The target was an L,D-TPase catalytic domain-containing protein from the Microgenomates group.

Target sequence: MKNKWRYLGGLLIVVLGVGLGYLSRPKGVECANLGSCSDLPKMVVNNGETGVFAGQEIEVPEISLGDEQLTTKVLGEVANVQAKQIYVSLEKQLLTAYEGETVYLETPISTGKWGRTPPGEYTIWVKMRATRMEGGTGADYYNLPNVPYVMFFYNDKIPKIAGYSLHGAYWHNNFGHAMSHGCVNMRQIDAEKLYNWVSPLTTGTVTYTDAENTGTKVTIF

Starting minibinder sequence: MRTDLSELSEEEKAAYLARAERHFRRYAREHPEEGLTEESLARLLYAIQANPKHADRILALYR

Co-folded model of the target and the binder:
């Protein structure tokens, strides 16, 4: 009996020591874009600006708004709609989008370096024609205006404010290799195709989910 | 139509995972250019367990 208490005490100390280290570490998830995660993502277009990526100035494509309104008339129709599902393979750096049993899109993509894109089951909750993305530090710093076709996703572990998304990338061509700061980078033409296909179905330059326009599921594995 | 691993008994799940391991090892042998390691295989088997509704689809991506 006496030795049980000594072993339990030692076990408790080890557990508390591990627990204290665990508790003193920031428990929030890393932000995909801004280091503070202080605000939800917002729609913004900054034509005429220069971007920064990997220590280089980046030419920023101009964005002309207005085309998004052409897709607004399918809300509320649910009969014979086949389920949409997106898969992102971290091993392959490959996105495969299914409508029912049919592959809609299969394309190389670029996820976060060093495991920065967490595996899990996610839901798209908002999509935006364009936003600014800024993050990283030192040589890893980036500031990218007019990031196009942005589909933000979340789950119970990765909150909406963390800013994880699938989006177009105009600043590199390294698709098929992990290169991002956490988001899923797509070729612009593929990002446009996916954006116009996913739910929430497009209602404007910003489209939030609601009870009748729910978000497409994304499985990252 | 899709297998949901969370609805299987522990014996059924173990059998499914054994078959999945053979499937991924076959794929690795057939696609040596992809450089799948023992770590990659472990991650793929974990991915099936972490995504039990998507197991058949994950296997299908490695055909």
């Amino acid at each position: 009996m006496k030795n049980k208490w000594r072993y339990l005490g030692g076990l408790l100390i080890v557990v508390l020591g591990v627990g204290l280290g665990y508790l003193s570490r920031p428990k929030g998830v890393e932000c995909a874009n801004l280091g503070s995660c202080s605000d939800l993502p917002k729609m913004v277009v900054n034509n005429g600006e220069t971007g920064v990526f990997a220590g280089q100035e980046i030419e920023v494509p101009e964005i002309s708004l207005g085309d998004e309104q052409l897709t607004t008339k399918v809300l509320g129709e649910v009969a014979n709609v086949q389920a949409k599902q997106i898969y992102v393979s971290l091993e392959k750096q490959l996105l495969t989008a299914y409508e029912g049993e049919t592959v809609y899109l299969e394309t190389p993509i670029s996820t976060g370096k060093w495991g920065r894109t967490p595996p899990g089951e996610y839901t798209i909750w908002v999509k935006m024609r364009a936003t600014r993305m800024e993050g990283g530090t030192g040589a890893d710093y980036y500031n990218l205006p007019n990031v196009p076709y942005v589909m933000f996703f979340y789950n119970d572990k990765i909150p909406k404010i963390a800013g994880y998304s699938l989006h177009g990338a105009y600043w590199h061509n390294n698709f098929g290799h992990a290169m991002s700061h956490g988001c899923v980078n797509m070729r612009q033409i593929d990002a446009e195709k996916l954006y116009n296909w996913v739910s929430p179905l497009t209602t404007g330059t910003v489209t939030y989910t609601d009870a009748e326009n729910t978000g497409t599921k994304v499985t990252i594995f | 139509m899709r297998t949901d691993l969370s609805e299987l008994s522990e014996e059924e799940k173990a059998a499914y995972l054994a078959r999945a391991e053979r499937h991924f090892r076959r794929y690795a042998r057939e696609h040596p250019e992809e450089g799948l390691t023992e770590e990659s295989l472990a991650r793929l088997l974990y991915a099936i367990q972490a995504n039990p509704k998507h197991a058949d689809r994950i296997l299908a991506l490695y055909r």

All structures and binding changes described here were predicted by computation, and none was observed in an experiment.

## Step 1: A50P

Binder A50, at the end of helix 2, only grazed target E121. Once A50P was made, the predicted interaction with the target was severely undermined. The variant could not be placed on the target with confidence. Proline lacks an amide hydrogen and restricts the backbone, so it may have distorted the helix end and the following loop. The starting design was kept.

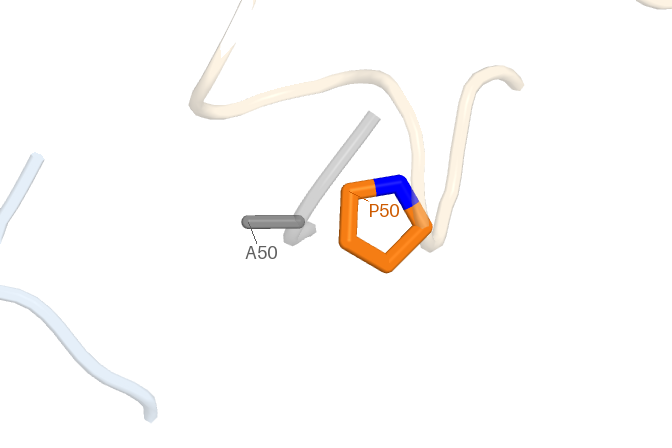
A50P overlaid on the earlier pose, with the old side chain in gray and the new in orange; target residues, blue in close-ups, are too distant to appear. Here and below, any dashes link polar atoms that lie close in one sampled model; the text goes by what most predictions agree on, which may be fewer bonds.

## Step 2: I58F

In helix 3, binder I58 rested against target F221. The binder carrying I58F was predicted to underperform the starting design in binding. No reliable binding pose emerged, so any explanation was tentative, but the rigid aromatic ring may have fitted poorly where isoleucine had sat. The mutation was dropped.

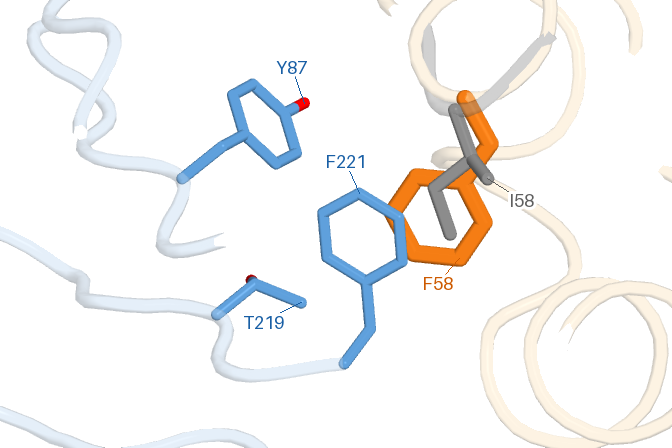
I58F with target Y87, T219 and F221.

## Step 3: L61V

Binder L61, also in helix 3, lay against target Y87, T96 and F221. Against the target, the L61V variant performed better in the predictions than the starting design.

V61 kept F221, gave up Y87 and T96, and met target K92 through both packing and a backbone hydrogen bond. Binder L44 also came into contact with target E91. The shorter side chain probably let the binder settle closer to this target loop. L61V was carried forward.

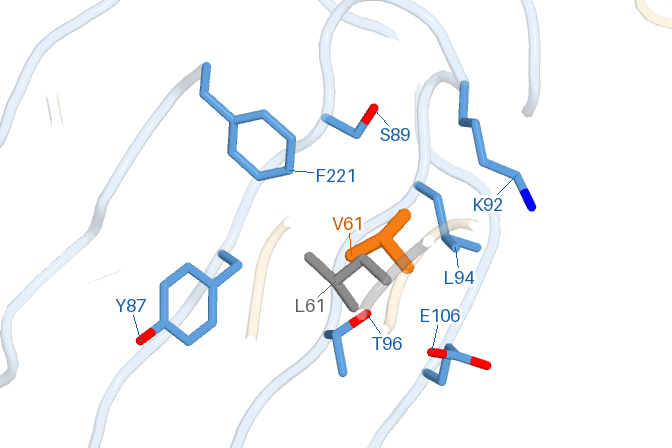
L61V with target Y87, S89, K92, T96 and F221 among the surrounding residues.

## Step 4: I58M

This mutation put a flexible, unbranched chain in place of the binder isoleucine that touched target F221. With I58M, predicted affinity fell below that of the best design so far. M58 still reached F221, so the contacts did not explain the loss, though ordering a more mobile side chain may have carried a cost. I58 was retained.

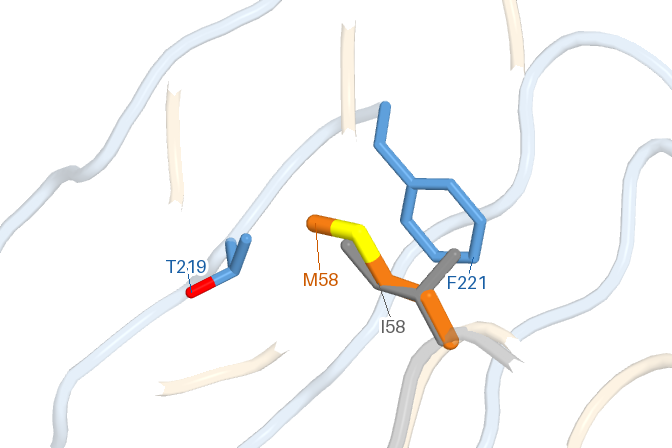
I58M with target T219 and F221, the earlier binder overlaid on the new pose.

## Step 5: R57L

Binder R57, in helix 3, lay along target Y87 and Y98, hydrogen-bonded to the backbone of G100 and formed a salt bridge with E101. Once R57L was made, the modelled interaction was greatly weakened. The variant had no dependable pose. Leucine could supply neither the charge nor the hydrogen bond, which plausibly cost the binder an anchor. R57 stayed.

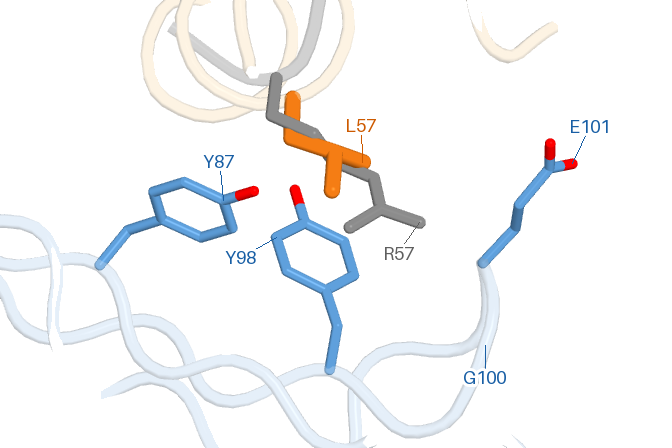
R57L with target Y87, Y98, G100 and E101.

## Step 6: L36A

Binder L36, in the loop between helices 1 and 2, made only glancing contact with target E91. The binder carrying L36A far outperformed the best design so far in predicted binding.

A36 had no persistent contact with the target. Elsewhere, binder V61 gained packing against target S89, while binder L44 lost its contact with target E91 and binder Y62 lost its hydrogen bond to S89. These exchanges did not readily explain so large a gain, although removing bulk from the loop may have let the helices seat better. L36A was carried forward with L61V.

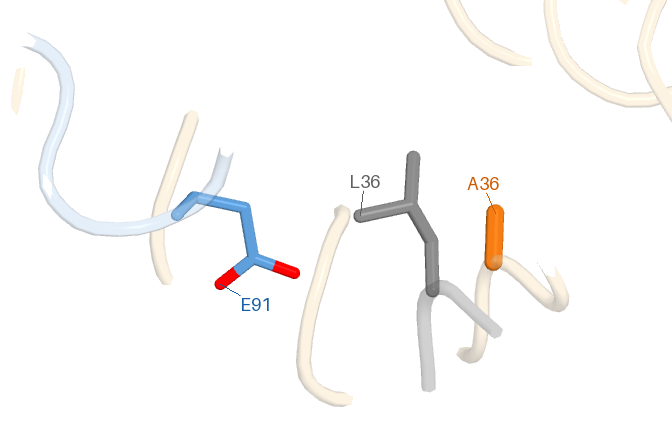
L36A with target E91.

## Step 7: R57Y

Tyrosine replaced binder R57, which had linked target Y87 and Y98 with the G100 backbone and E101. Against the target, the R57Y variant was computed to perform worse than the best design so far. Y57 still packed against both tyrosines but made neither the hydrogen bond nor the salt bridge. Aromatic packing apparently could not replace the polar contacts, and the mutation was discarded.

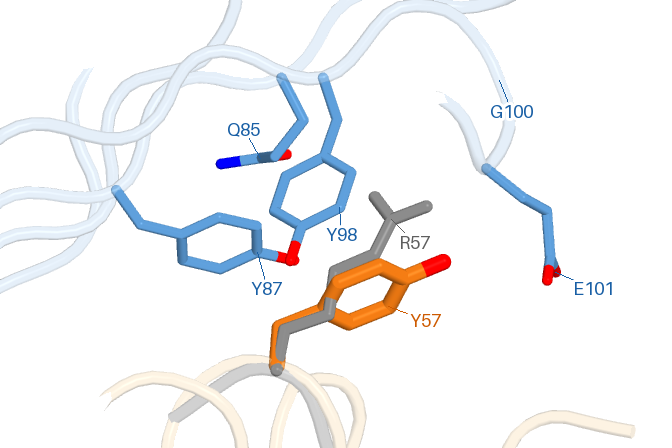
R57Y with target Q85, Y87, Y98, G100 and E101.

## Step 8: N51F

Binder N51, in the loop after helix 2, lightly brushed target E121, T219 and F221. With N51F, predicted affinity stayed about where it was. F51 packed against all of these, as well as target P119 and G120. The broader contact may have been offset by the cost of holding a large nonpolar ring in this loop. N51 was kept.

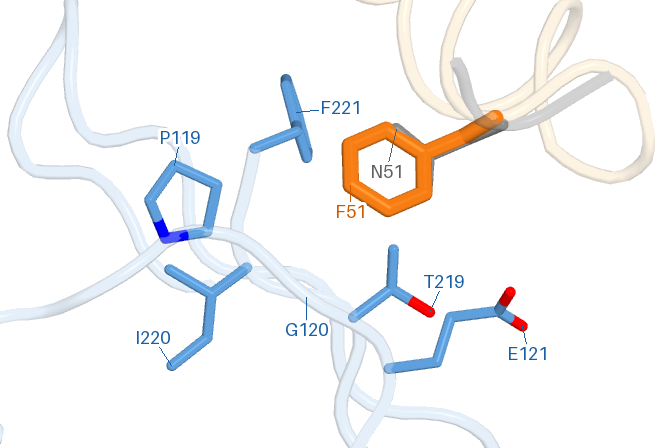
N51F with target P119, G120, E121, T219, I220 and F221.

## Step 9: K13R

Binder K13, in helix 1, had no lasting contact with the target. Once K13R was made, the predicted interaction remained much as in the best design so far. R13 also stayed clear of the target, and conserving a charge away from the interface probably changed little. The mutation was not adopted.

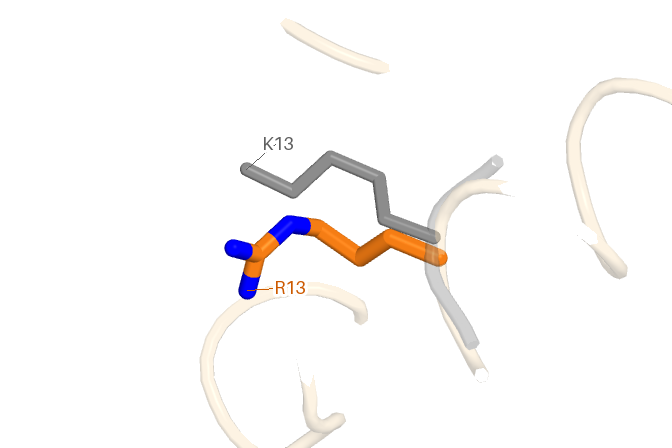
K13R, with no target residue near enough to be drawn.

## Step 10: I58Y

Tyrosine was placed at binder position 58, where isoleucine had leaned on target F221. The binder carrying I58Y fell far short of the best design so far in modelled binding.

Y58 touched target Y87, T219 and F221, and binder K53 gained a salt bridge with target E121. The added contacts did not account for the loss. The ring may have forced a less favorable seating of helix 3. I58 was retained.

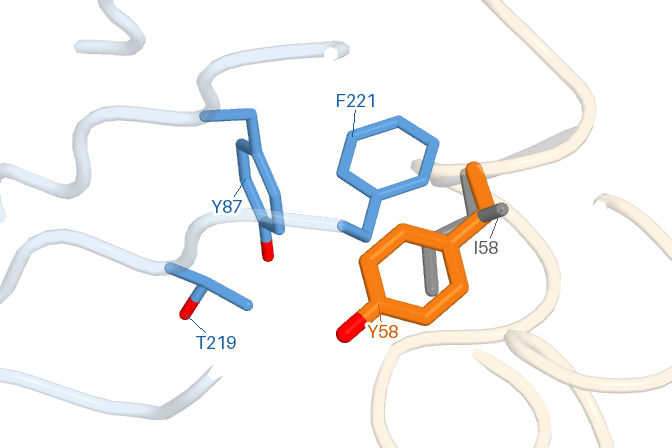
I58Y with target Y87, T219 and F221, the earlier binder overlaid on the new pose.

## Step 11: K53E

In the best design so far, binder K53 sat in the loop before helix 3 without a stable target partner. Against the target, the K53E variant was predicted to perform on par with that design. E53 lay near the similarly charged target E121, but solvent exposure and side-chain mobility may have softened the repulsion. K53 stayed.

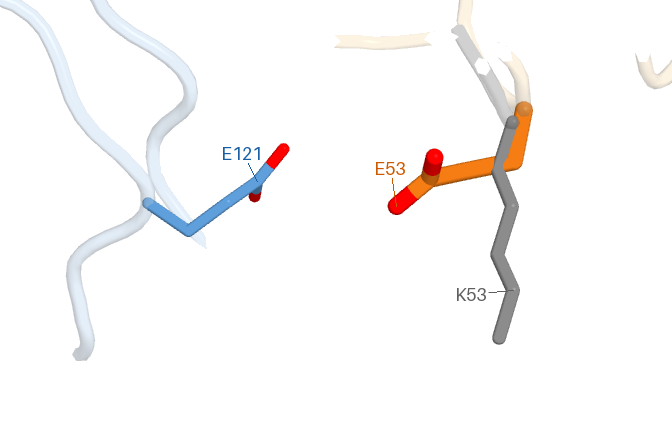
K53E with target E121.

## Step 12: R2M

Binder R2, in the N-terminal loop, formed a salt bridge with target E101. With R2M, computed affinity was essentially unchanged. M2 lost the bridge and only skimmed target Y87. That pairing seemed dispensable, perhaps because binder R57 also engaged E101. The mutation was not carried forward.

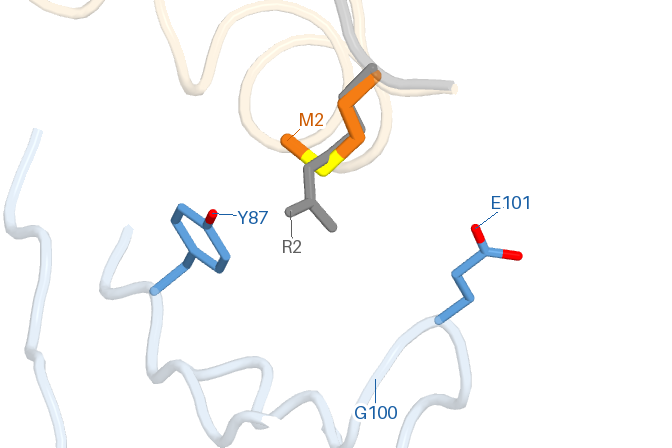
R2M with target Y87, G100 and E101.

## Step 13: I58L

This mutation kept the size of the binder side chain touching target F221 but moved its branch point. Once I58L was made, the predicted interaction was sharply weakened.

The binder shifted on the target, and L58 met target P119 instead. Binder H54 lost its hydrogen bond to target E121, and binder V61 lost contact with target S89. Together with the phenylalanine, methionine and tyrosine results, this suggested that the site depended on isoleucine's β-branched shape. I58 was kept.

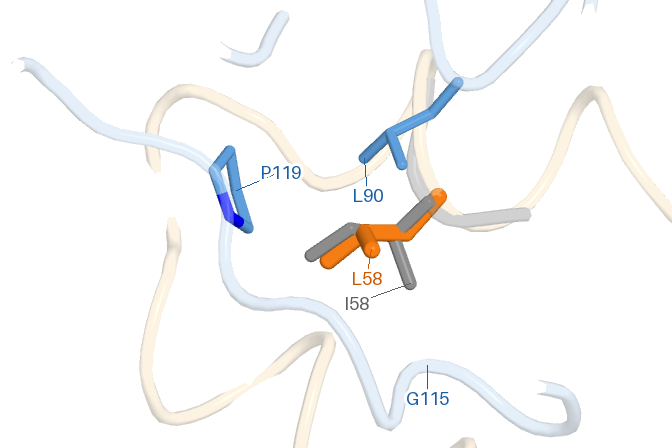
I58L with target L90, G115 and P119, the earlier binder overlaid on the new pose.

## Step 14: R57M

Methionine, long but uncharged, replaced the binder arginine that contacted target Y87, Y98, G100 and E101. The binder carrying R57M was predicted to bind far less well than the best design so far. M57 preserved the packing against the tyrosines but lost the polar contacts with G100 and E101. As with tyrosine, packing alone appeared insufficient, and R57 stayed.

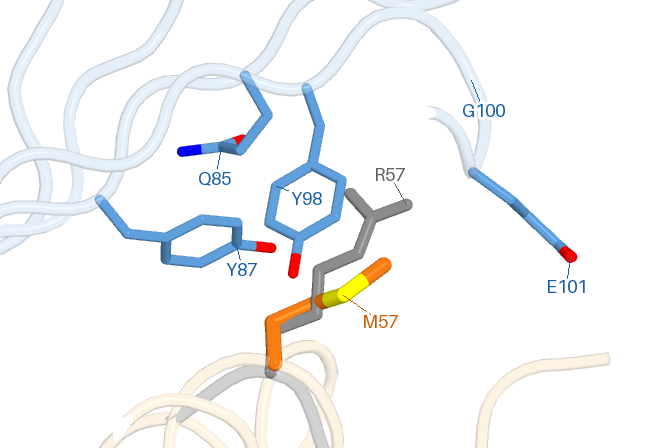
R57M with target Q85, Y87, Y98, G100 and E101.

## Step 15: R57K

Lysine offered a different positive group in place of binder R57, which spanned the target tyrosines, the G100 backbone and E101. Against the target, the R57K variant performed about as well in the predictions as the best design so far.

K57 kept the packing with target Y87 and Y98 and the salt bridge with E101, but lacked the hydrogen bond to G100. Since leucine, tyrosine and methionine had all lost ground, the charge likely mattered more than that hydrogen bond. With no clear gain, R57 was retained.

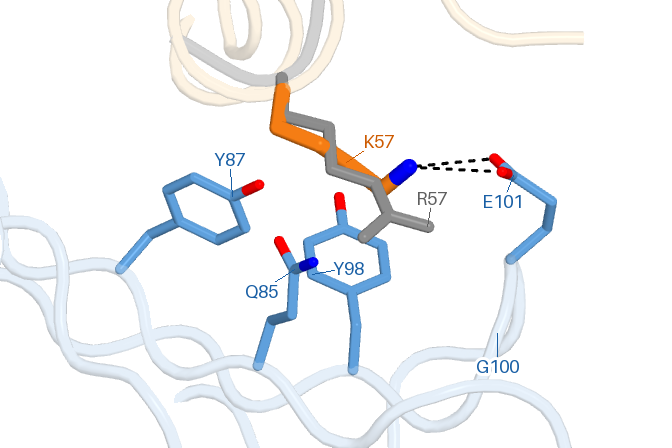
R57K with target Q85, Y87, Y98, G100 and E101.

## Step 16: E34D

Binder E34, in the loop after helix 1, was in marginal contact with target K92. With E34D, predicted affinity fell steeply. D34 formed a salt bridge with K92, while binder V61 lost its packing against target S89. The shorter acid may have reached the lysine only by drawing the binder out of its preferred position. The mutation was dropped.

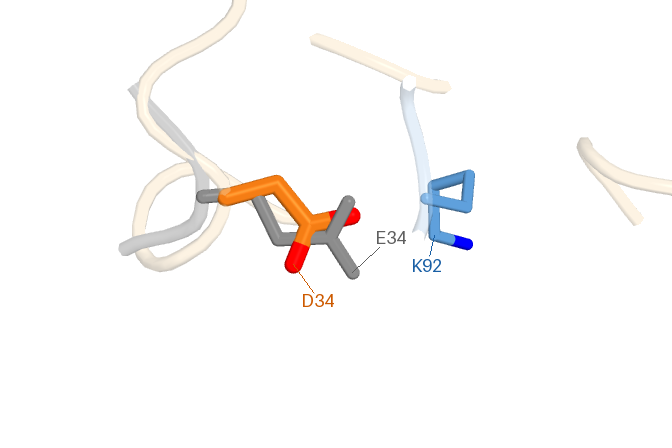
E34D with target K92.

## The resulting design

The best design overall carried L36A and L61V. It was predicted to bind far better than the starting design, and its interface was modelled with confidence.

Final sequence: MRTDLSELSEEEKAAYLARAERHFRRYAREHPEEGATEESLARLLYAIQANPKHADRILAVYR

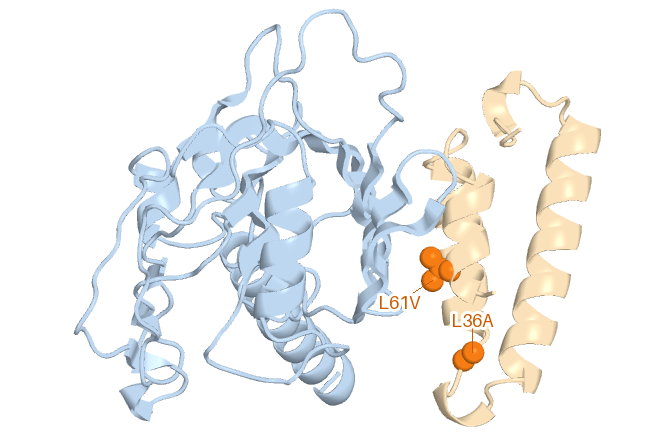
The final complex, with the target in pale blue, the binder in pale orange and the side chains changed by L36A and L61V as orange spheres.

## What this target wanted from a binder

The predictions favored close-fitting side chains on helix 3, facing the target's strands. Binder position 57 needed a long, positive residue, arginine or lysine, to lie along target Y87 and Y98 and pair with E101. Position 58 did best with isoleucine against target F221, and position 61 with compact valine beside target S89, K92 and F221. In the binder's loop, alanine was favored over leucine at 36, and glutamate over aspartate at 34.

Other modelled contacts were not probed by mutation. Binder H54 engaged target Y87, E121 and T219, binder S40 and R43 held target E91, and binder Y27 and Y62 met target K92. Binder A47 touched target F221, and binder R63 paired with target E106.

The mutations tried at binder positions 2, 13, 51 and 53 made little difference. The predictions argued against proline at 50, an uncharged residue at 57, and aromatic, unbranched or differently branched replacements at 58. Extra contacts alone did not ensure better predicted binding, and both gains came from making a side chain smaller.